Designing a nanobody against a phage protein

The target, a phage protein of the N4 Gp49/phage Sf6 gene 66 family, or possibly one domain of it: MQPKLSLEETTARVEANSNANRVSIPSIKARISNVVYRRPFNDTTLSLCVITMVNGFTFVGKSACADPANFDEEVGQRYAYEDAFKQIWSHEAYLIRETLSNQS

The starting nanobody: DVQLVESGGGLVQAGGSLRLSCAASGFTFSRYFMYWGRQAPGKGREWVSGIFAFSSDTAYASSVKGRFTISRDNAKNTLYLQMNNLKPEDTALYYCVKENVPLGGTTGTVIGEDYWGQGTQVTVSS

The predicted pose of the binder on its target:
Amino acid sequence: MQPKLSLEETTARVEANSNANRVSIPSIKARISNVVYRRPFNDTTLSLCVITMVNGFTFVGKSACADPANFDEEVGQRYAYEDAFKQIWSHEAYLIRETLSNQS
Amino acid sequence: DVQLVESGGGLVQAGGSLRLSCAASGFTFSRYFMYWGRQAPGKGREWVSGIFAFSSDTAYASSVKGRFTISRDNAKNTLYLQMNNLKPEDTALYYCVKENVPLGGTTGTVIGEDYWGQGTQVTVSS
């Protein structure tokens, strides 16, 4: 019988590997450095959100409502932010898949 | 004031089910991404599952995917977590969390900490 790692060492290693190789909302939020909102044309319902990551990469999300009477600035910002955030999620998932592929 | 009140925790046997609820108030619930976090004894906080405000897309930690289902009822300002096939490893204090993304103008905005409720205890016996 030959234990190679203590239970504590094994647990810490599993947790570290899990955190390094998974996409989560908190892990993405920890890597955001800035969020900016912009309405480039005041006579439209278009809202933009630019998210800058700590590594300098950027993502742009957008929103627009079909009926201008339904425009709400806060809703537009929240929707545009969500749109940008989902792009980050998609890119992070791709990077994880690529990393795992290179380890095989 | 933002308030998140979790309920539905308790003691359950392994393989059992629980449904957690979170009553939200003090903000426009339908406009915010909401999620569940948990903290097991002696461990840090762990993300469990989230649900987007506008697309209603859901996301899950790998440890709970296929067993847990997140949902929301915007008319009742309530977030839910259906937990099936519970394991002793699921024992934790479960928190309802509201995303905190500051609204702003054209200048940069620093993202503050999300708002966490007080939690509801889930204990899964083996």
């Amino acid at each position: 019988m030959q234990p190679k790692l203590s239970l504590e060492e094994t647990t810490a290693r599993v947790e570290a590997n899990s955190n390094a190789n998974r996409v989560s909302i908190p892990s993405i939020k920890a890597r955001i450095s800035n969020v900016v909102y912009r309405r480039p044309f005041n006579d439209t319902t278009l809202s933009l959100c630019v998210i800058t990551m700590v590594n300098g990469f950027t993502f742009v999300g957008k929103s627009a409502c079909a009926d201008p009477a339904n425009f709400d600035e806060e809703v537009g910002q929240r929707y545009a932010y969500e749109d940008a955030f989902k792009q980050i999620w998609s890119h992070e998932a791709y990077l994880i898949r690529e990393t795992l592929s290179n380890q095989s | 004031d933002v308030q998140l009140v979790e309920s539905g925790g308790g003691l359950v046997q392994a393989g059992g089910s629980l449904r957690l609820s979170c009553a939200a108030s003090g903000f426009t619930f339908s406009r915010y991404f909401m999620y569940w976090g948990r903290q097991a004894p002696g461990k840090g906080r762990e993300w469990v599952s989230g649900i987007f405000a506008f697309s209603s897309d859901t996301a899950y930690a790998s440890s709970v995917k296929g067993r847990f289902t997140i949902s929301r009822d915007n008319a009742k300002n309530t977030l839910y977590l259906q937990m099936n096939n519970l394991k002793p490893e699921d024992t934790a204090l479960y928190y309802c969390v509201k995303e905190n993304v500051p609204l702003g103008g054209t200048t940069g905005t620093v993202i503050g900490e999300d708002y966490w409720g007080q939690g509801t205890q889930v204990t899964v016996s083996s």

The site combines a target helix running through Arg78, Tyr81, Glu82, Lys86 and Trp89, a helical stretch bearing Ile25 and Lys29, and a strand from Ser33 to Tyr37. The binder's CDR1 and CDR2 lie mainly against the helices, while CDR3 also reaches the strand. Numbering is sequential along each chain and follows no antibody scheme.

All structures and binding outcomes here are computed, and none is measured. Each design changes the parent, meaning the best binder so far, and is compared with it.

1. In the binder's CDR2, Asp57 forms a salt bridge with target Lys86. Would ordering D57P give me a better binder than I have now? Prediction: no, a worse one. The complex cannot be modelled with confidence. Proline restricts the backbone and lacks an amide hydrogen, so it may distort the loop.

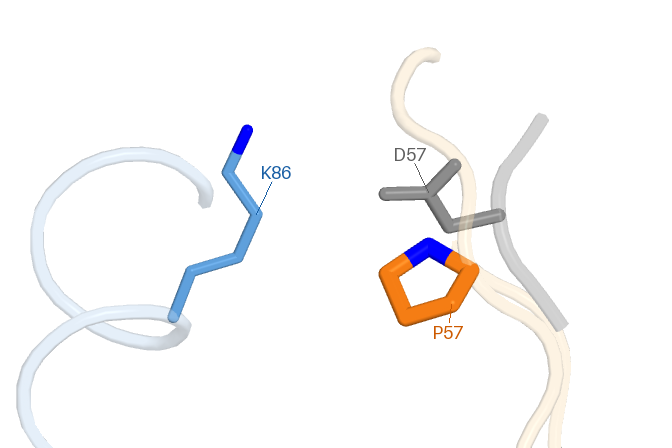
D57P beside target Lys86, with the old side chain gray, the new one orange and target residues blue. Only one of the repeated predictions is pictured each time, with dashes for its possible hydrogen bonds; the description keeps to bonds found in a majority of the models.

2. Binder Ala59, also in CDR2, rests against target Trp89. Is A59V expected to enhance or reduce affinity? Prediction: neither. Valine keeps the contact, while binder Thr109 loses a backbone hydrogen bond to target Val35. There seems to be room for the larger side chain but little to gain from it.

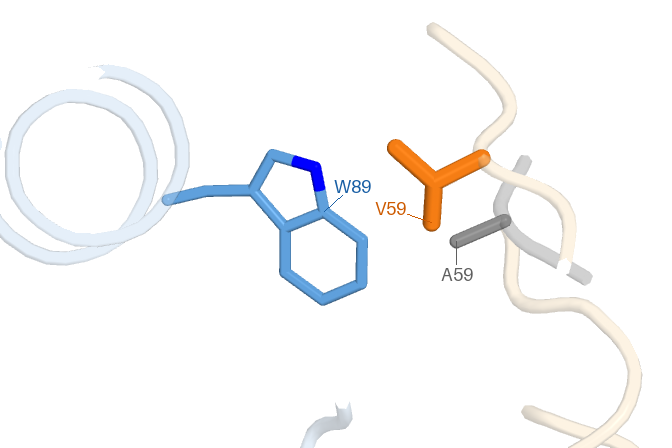
A59V beside target Trp89.

3. Binder Phe54 in CDR2 lies against target Arg78, Tyr79 and Glu82, and its backbone hydrogen-bonds to Glu82. If F54Y were the only difference from the parent, would binding stay the same? Prediction: no, it would decrease. No reliable pose emerges. The added hydroxyl may crowd the helix or be buried without a partner.

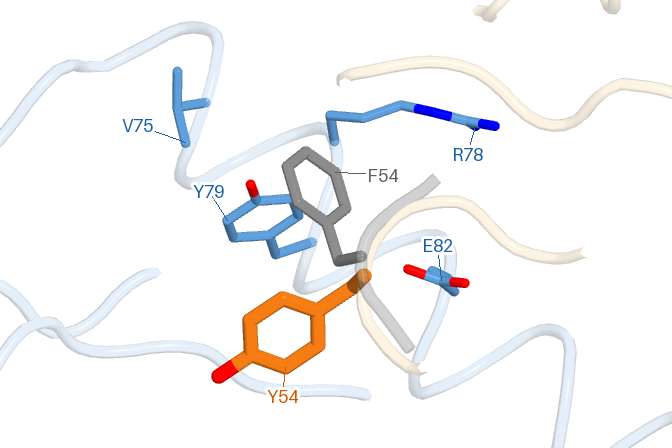
F54Y with target Val75, Arg78, Tyr79 and Glu82.

4. Binder Thr106 in CDR3 only grazes target Val36, Tyr37 and Arg38. Can T106I be regarded as beneficial for engaging the target? Prediction: no, it is detrimental. The binder's placement becomes uncertain. Such light contacts do not explain the loss, though threonine may help shape the loop.

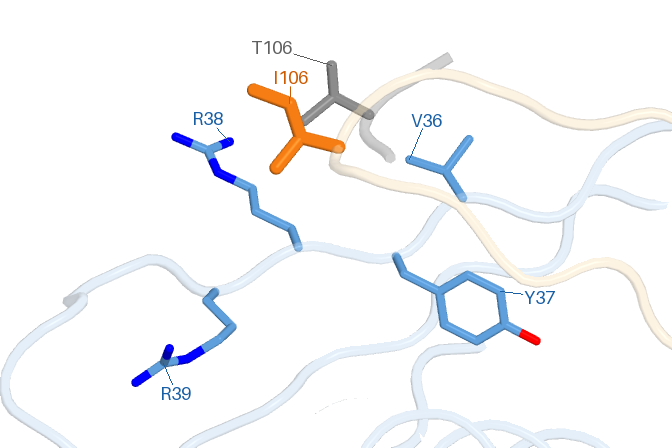
T106I with target Val36, Tyr37, Arg38 and Arg39.

5. Binder Gly105 in CDR3 makes a backbone-to-backbone hydrogen bond with target Tyr37. What is the expected outcome of G105F? Prediction: probably unchanged binding. Phenylalanine merely brushes target Val35, Val36 and Tyr37, and the bond disappears. Binder Val101 also loses its packing with target Arg78, and binder Thr109 its backbone bond to Val35. This part of CDR3 can apparently rearrange at little cost.

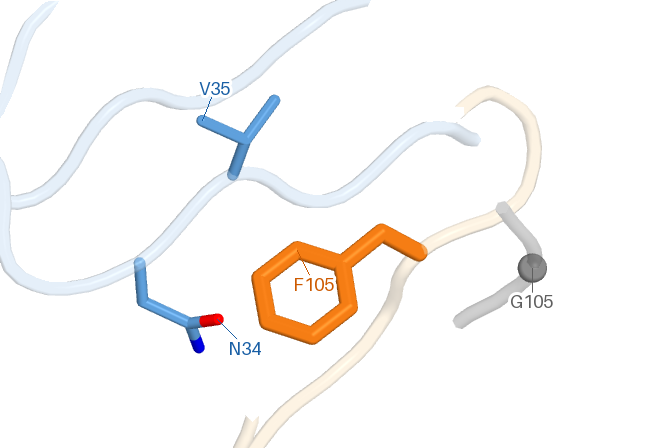
G105F near target Asn34 and Val35, with the parent laid onto the new pose.

6. In CDR3, binder Pro102 skims target Tyr37, and Thr106 skims Val36 through Arg38. Is binding impaired by P102W/T106V? Prediction: yes, severely. There is no dependable pose. Replacing a rigid proline with bulky tryptophan could disrupt the loop, as could losing threonine's hydroxyl, but the two effects cannot be separated.

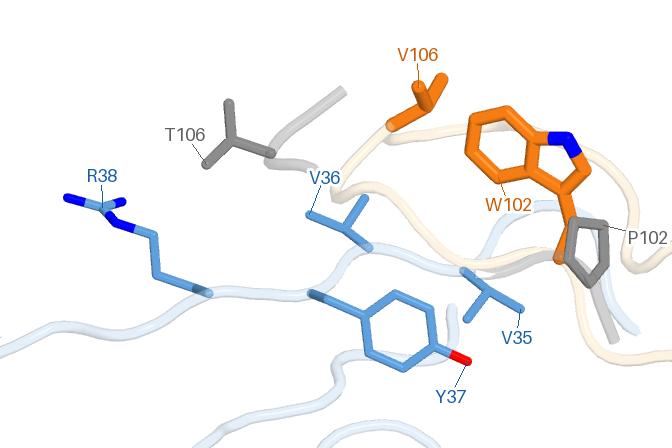
P102W/T106V laid onto the parent's pose, with target Val35, Val36, Tyr37 and Arg38.

7. Binder Ile111 in CDR3 makes hydrophobic contact with target Ile32 and Val35. Would ordering I111G give me a better binder? Prediction: no, an equivalent one. Glycine has no lasting contact, but binder Val110 now meets Ile32 and may compensate. Binder Val101 loses its packing with target Arg78, while binder Gly105 and Thr109 lose hydrogen bonds to target Tyr37 and Asn34, respectively.

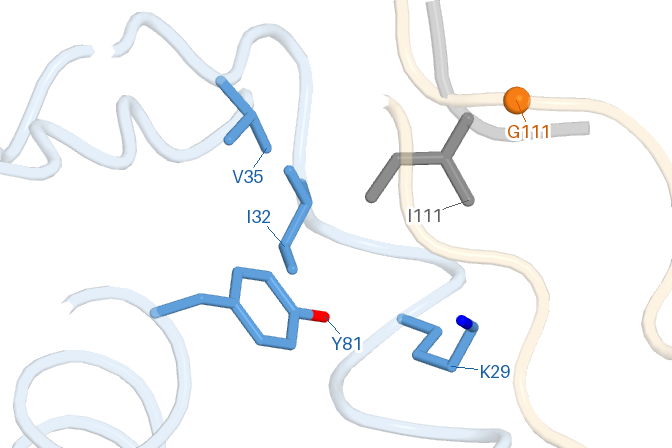
I111G with target Lys29, Ile32, Val35 and Tyr81.

8. The parent still has Ile111 against target Ile32 and Val35. Is I111V expected to raise or lower affinity? Prediction: neither. The shorter side chain keeps Ile32 and trades Val35 for target Lys29, apparently an even exchange.

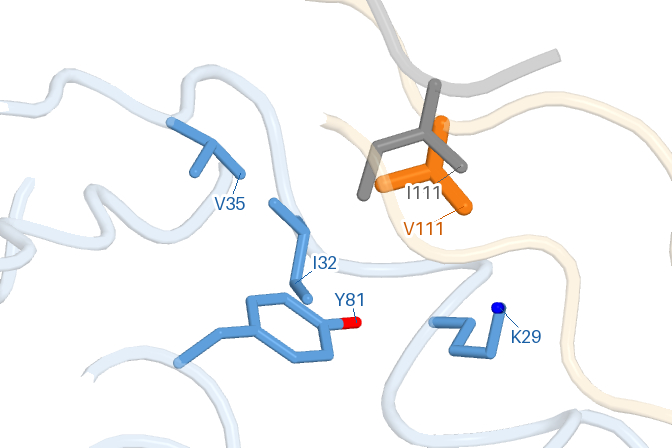
I111V with target Lys29, Ile32, Val35 and Tyr81.

9. Binder Ile111, over target Ile32 and Val35, can also give way to its isomer. With I111L as the only difference, would binding remain the same? Prediction: yes, it would. Leucine keeps both partners and adds target Lys29. Since glycine, valine and leucine all match isoleucine, this side chain probably contributes little.

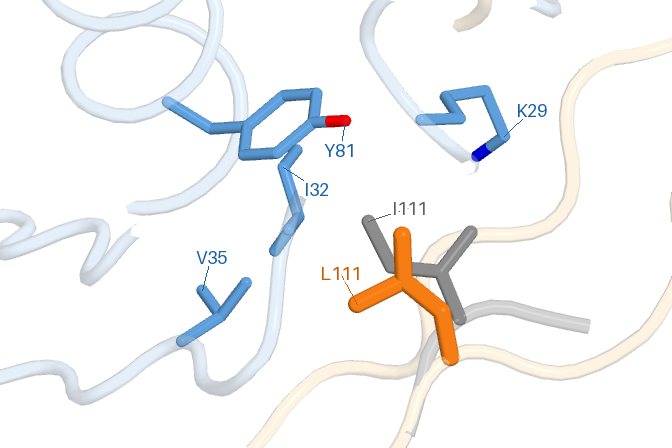
I111L with target Lys29, Ile32, Val35 and Tyr81.

10. Binder Asp57 in CDR2 still pairs with target Lys86. Can D57F be regarded as beneficial? Prediction: yes, greatly. Phenylalanine settles against target Trp89, although the salt bridge goes, as does the hydrogen bond from binder Ser55 to Lys86. Burying aromatic surface is probably worth more here than an ion pair that competes with water. This also suggests that proline's trouble was more than the lost charge. The D57F design becomes the parent.

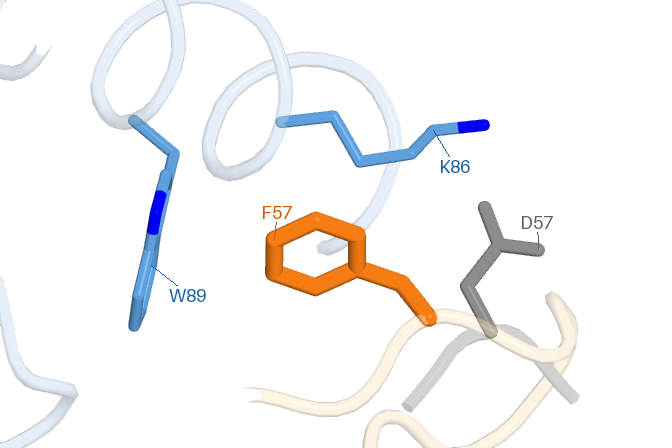
D57F with target Lys86 and Trp89.

11. Binder Gly105 in CDR3 retains its backbone bond to target Tyr37. What is the expected outcome of G105P? Prediction: probably diminished binding. Proline only brushes target Tyr37 and Gln77. Binder Ser55 loses a hydrogen bond to target Glu82, and binder Thr106 its packing with target Arg38. Phenylalanine gave up the Tyr37 bond without penalty, so proline's backbone constraint is the likelier cause.

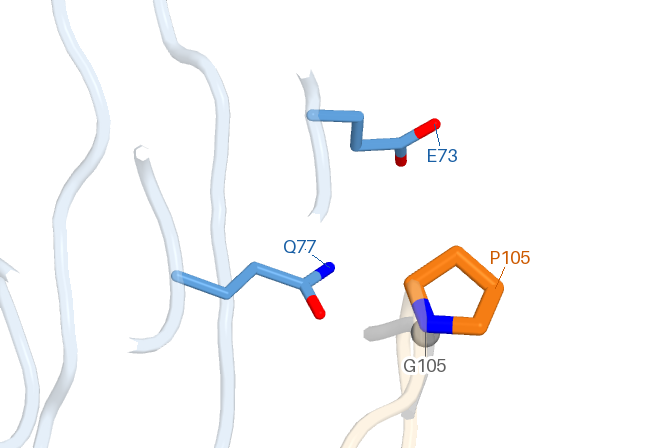
G105P with target Glu73 and Gln77.

12. Binder Phe33 in CDR1 sits among target Ile25, Tyr81, Glu82 and Phe85, while Ser55 in CDR2 hydrogen-bonds to Glu82. Is binding impaired by F33N/S55G? Prediction: yes, it is impaired. Asparagine hardly reaches Tyr81 and Glu82, glycine holds no steady contact, and binder Thr106 loses its packing with target Arg38. A short polar side chain plausibly underfills this largely hydrophobic patch, but either change could be responsible.

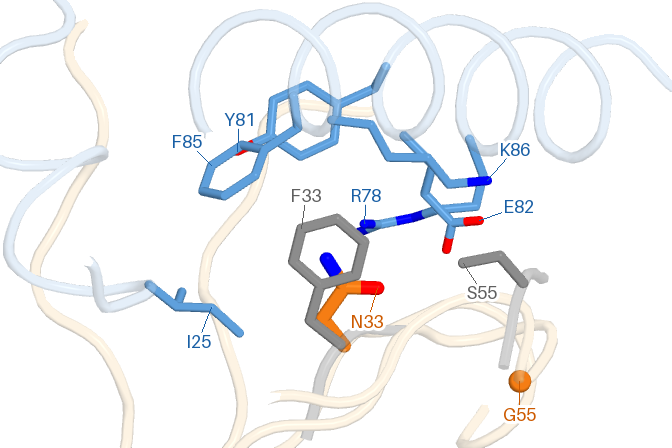
F33N/S55G with target Ile25, Arg78, Tyr81, Glu82, Phe85 and Lys86.

13. Binder Asn100 in CDR3 hydrogen-bonds through its backbone to target Lys29. Would ordering N100S give me a better binder than the parent? Prediction: no, a worse one. Serine keeps the same bond, so the contacts do not account for the decline. Asparagine may support the loop from within.

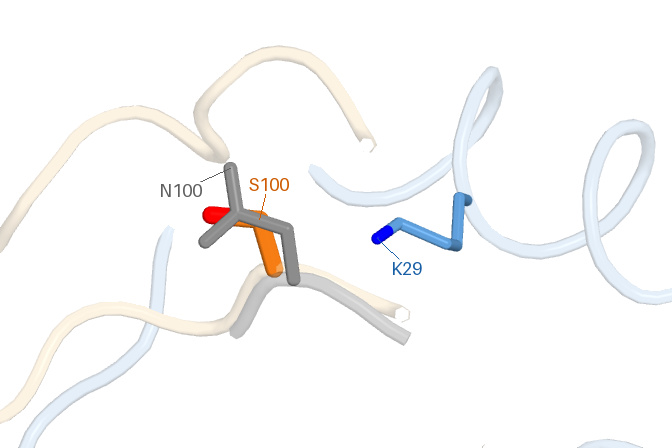
N100S beside target Lys29.

14. Binder Phe33 in CDR1 remains against target Ile25, Tyr81, Glu82 and Phe85. Is F33M expected to enhance or reduce affinity? Prediction: it enhances affinity. Methionine keeps all these partners, and its flexible hydrophobic chain may fit them better than a rigid ring. Binder Asp114 gains packing with target Lys29, while binder Ser55 and Gly105 lose hydrogen bonds to target Glu82 and Tyr37, respectively. F33M joins D57F in the parent.

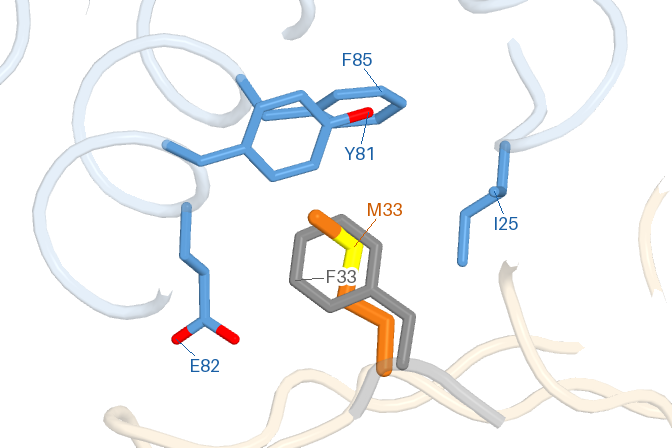
F33M with target Ile25, Tyr81, Glu82 and Phe85.

15. In CDR3, binder Glu99 lies against target Lys29 and Tyr81, making a salt bridge with the first and a hydrogen bond with the second. Binder Gly105 now only grazes target Tyr37 and Arg38. If E99V/G105F were the only difference, would binding remain the same? Prediction: no, it would increase. Valine nestles against target Ile25 and Lys29, while phenylalanine just brushes target Val36. Binder Ser55 loses its backbone bond to target Glu82, and binder Ile111 and Asp114 lose packing with target Ile32 and Lys29, respectively. Replacing a partly buried charge with a hydrophobic group may help, and G105F was neutral earlier, but neither change is tested alone on this parent. Both are carried forward.

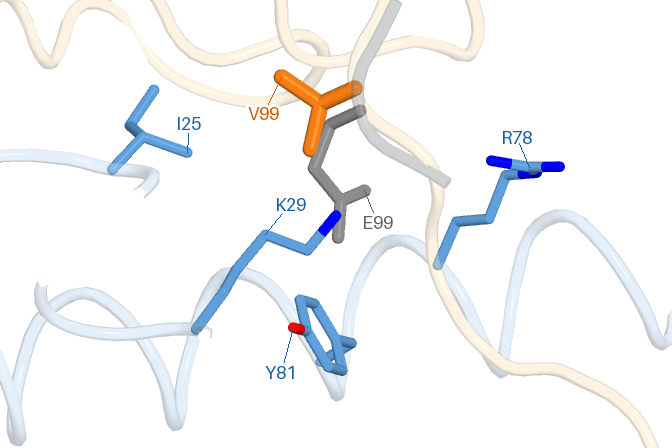
E99V with target Ile25, Lys29, Arg78 and Tyr81.

16. Binder Tyr35 in CDR1 rests on target Ile25 and Pro26, and Val101 in CDR3 on target Tyr81. Can Y35W/V101Y be regarded as beneficial? Prediction: no, it is strongly detrimental. Tryptophan keeps the same partners, the new tyrosine meets target Arg78 in place of Tyr81, and binder Ser55 regains its backbone bond to Glu82. The added bulk may crowd the interface, though neither change can be singled out.

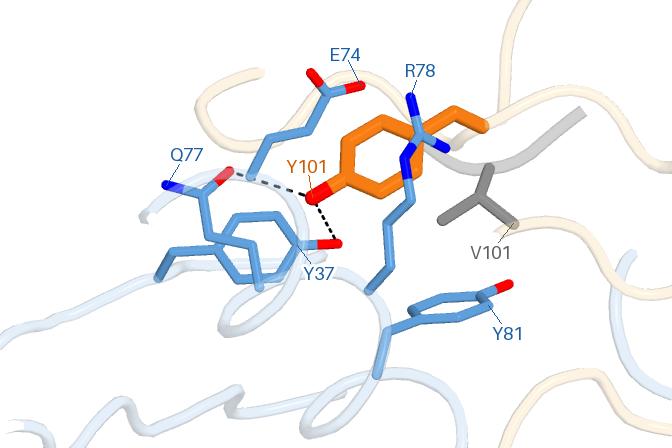
V101Y with target Tyr37, Glu74, Gln77, Arg78 and Tyr81.

17. Binder Phe52 in CDR2 lies against target Glu82, Phe85 and Lys86, while Thr106 in CDR3 just skims target Val35. What is the expected outcome of F52R/T106M? Prediction: probably much diminished binding. The pose is too uncertain to interpret. Arginine would give up aromatic packing and bring a positive charge near Lys86, but replacing Thr106 was unfavorable before, so either change may contribute.

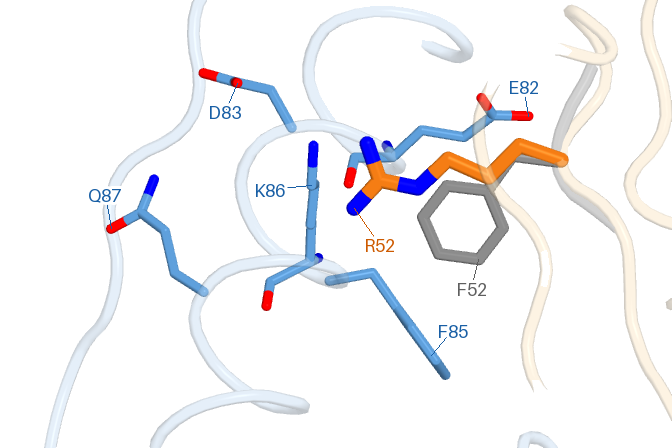
F52R laid onto the parent's pose, with target Glu82, Asp83, Phe85, Lys86 and Gln87.

18. Binder Ala53 in CDR2 hydrogen-bonds through its backbone to target Glu82. Is binding impaired by A53K? Prediction: yes, severely. The bond survives, but lysine forms no salt bridge with Glu82. Binder Phe52 gains contact with target Ile25, and binder Ser55 and Thr109 gain backbone bonds to target Glu82 and Ser33, respectively. These contacts do not explain the decline, though a long, charged side chain may fit poorly here.

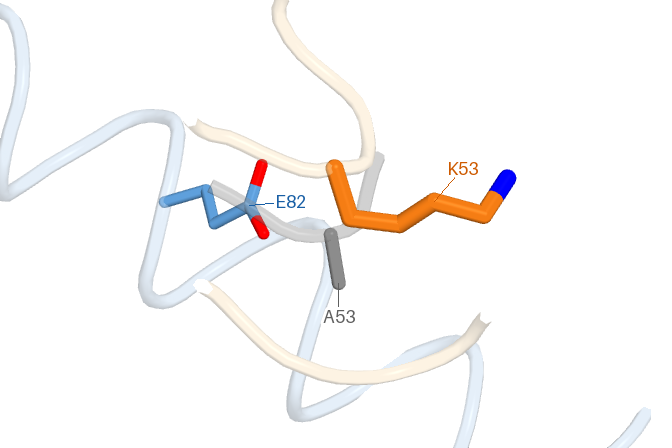
A53K beside target Glu82.

The best design overall is number 15, carrying F33M/D57F/E99V/G105F. It has a confidently modelled interface and is predicted to bind far better than the starting nanobody.

Its sequence: DVQLVESGGGLVQAGGSLRLSCAASGFTFSRYMMYWGRQAPGKGREWVSGIFAFSSFTAYASSVKGRFTISRDNAKNTLYLQMNNLKPEDTALYYCVKVNVPLGFTTGTVIGEDYWGQGTQVTVSS

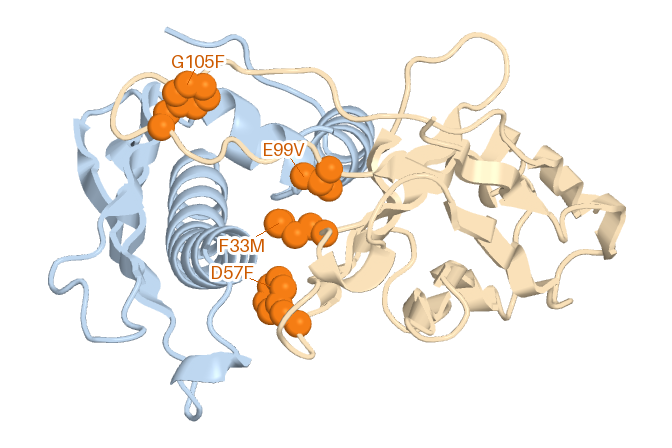
The final complex, with the target pale blue, the binder pale orange and side chains that differ from the start as orange spheres.

For this target, the predictions favor hydrophobic packing across the helices. They prefer phenylalanine at binder position 57, against target Lys86 and Trp89, and methionine at 33, among target Ile25, Tyr81, Glu82 and Phe85. Valine at 99, beside target Ile25 and Lys29, is favored in combination with Phe105.

The predictions also favor keeping binder Ala53 and Phe54, whose backbones bond to target Glu82, along with Asn100 and Thr106. Binder Phe52, Tyr35, Val101 and Pro102 are sensible to retain, although each is changed only in a pair. Salt bridges from binder Arg31 to target Asp72 and Glu74, and from binder Asp114 to target Lys29, remain in the final model, but their worth is untested.

Binder position 59 appears to accept alanine or valine, and 111 glycine or an aliphatic side chain. The changes to avoid, on these predictions, are proline at 57 or 105, lysine at 53, tyrosine at 54, serine at 100 and hydrophobic replacements at 106.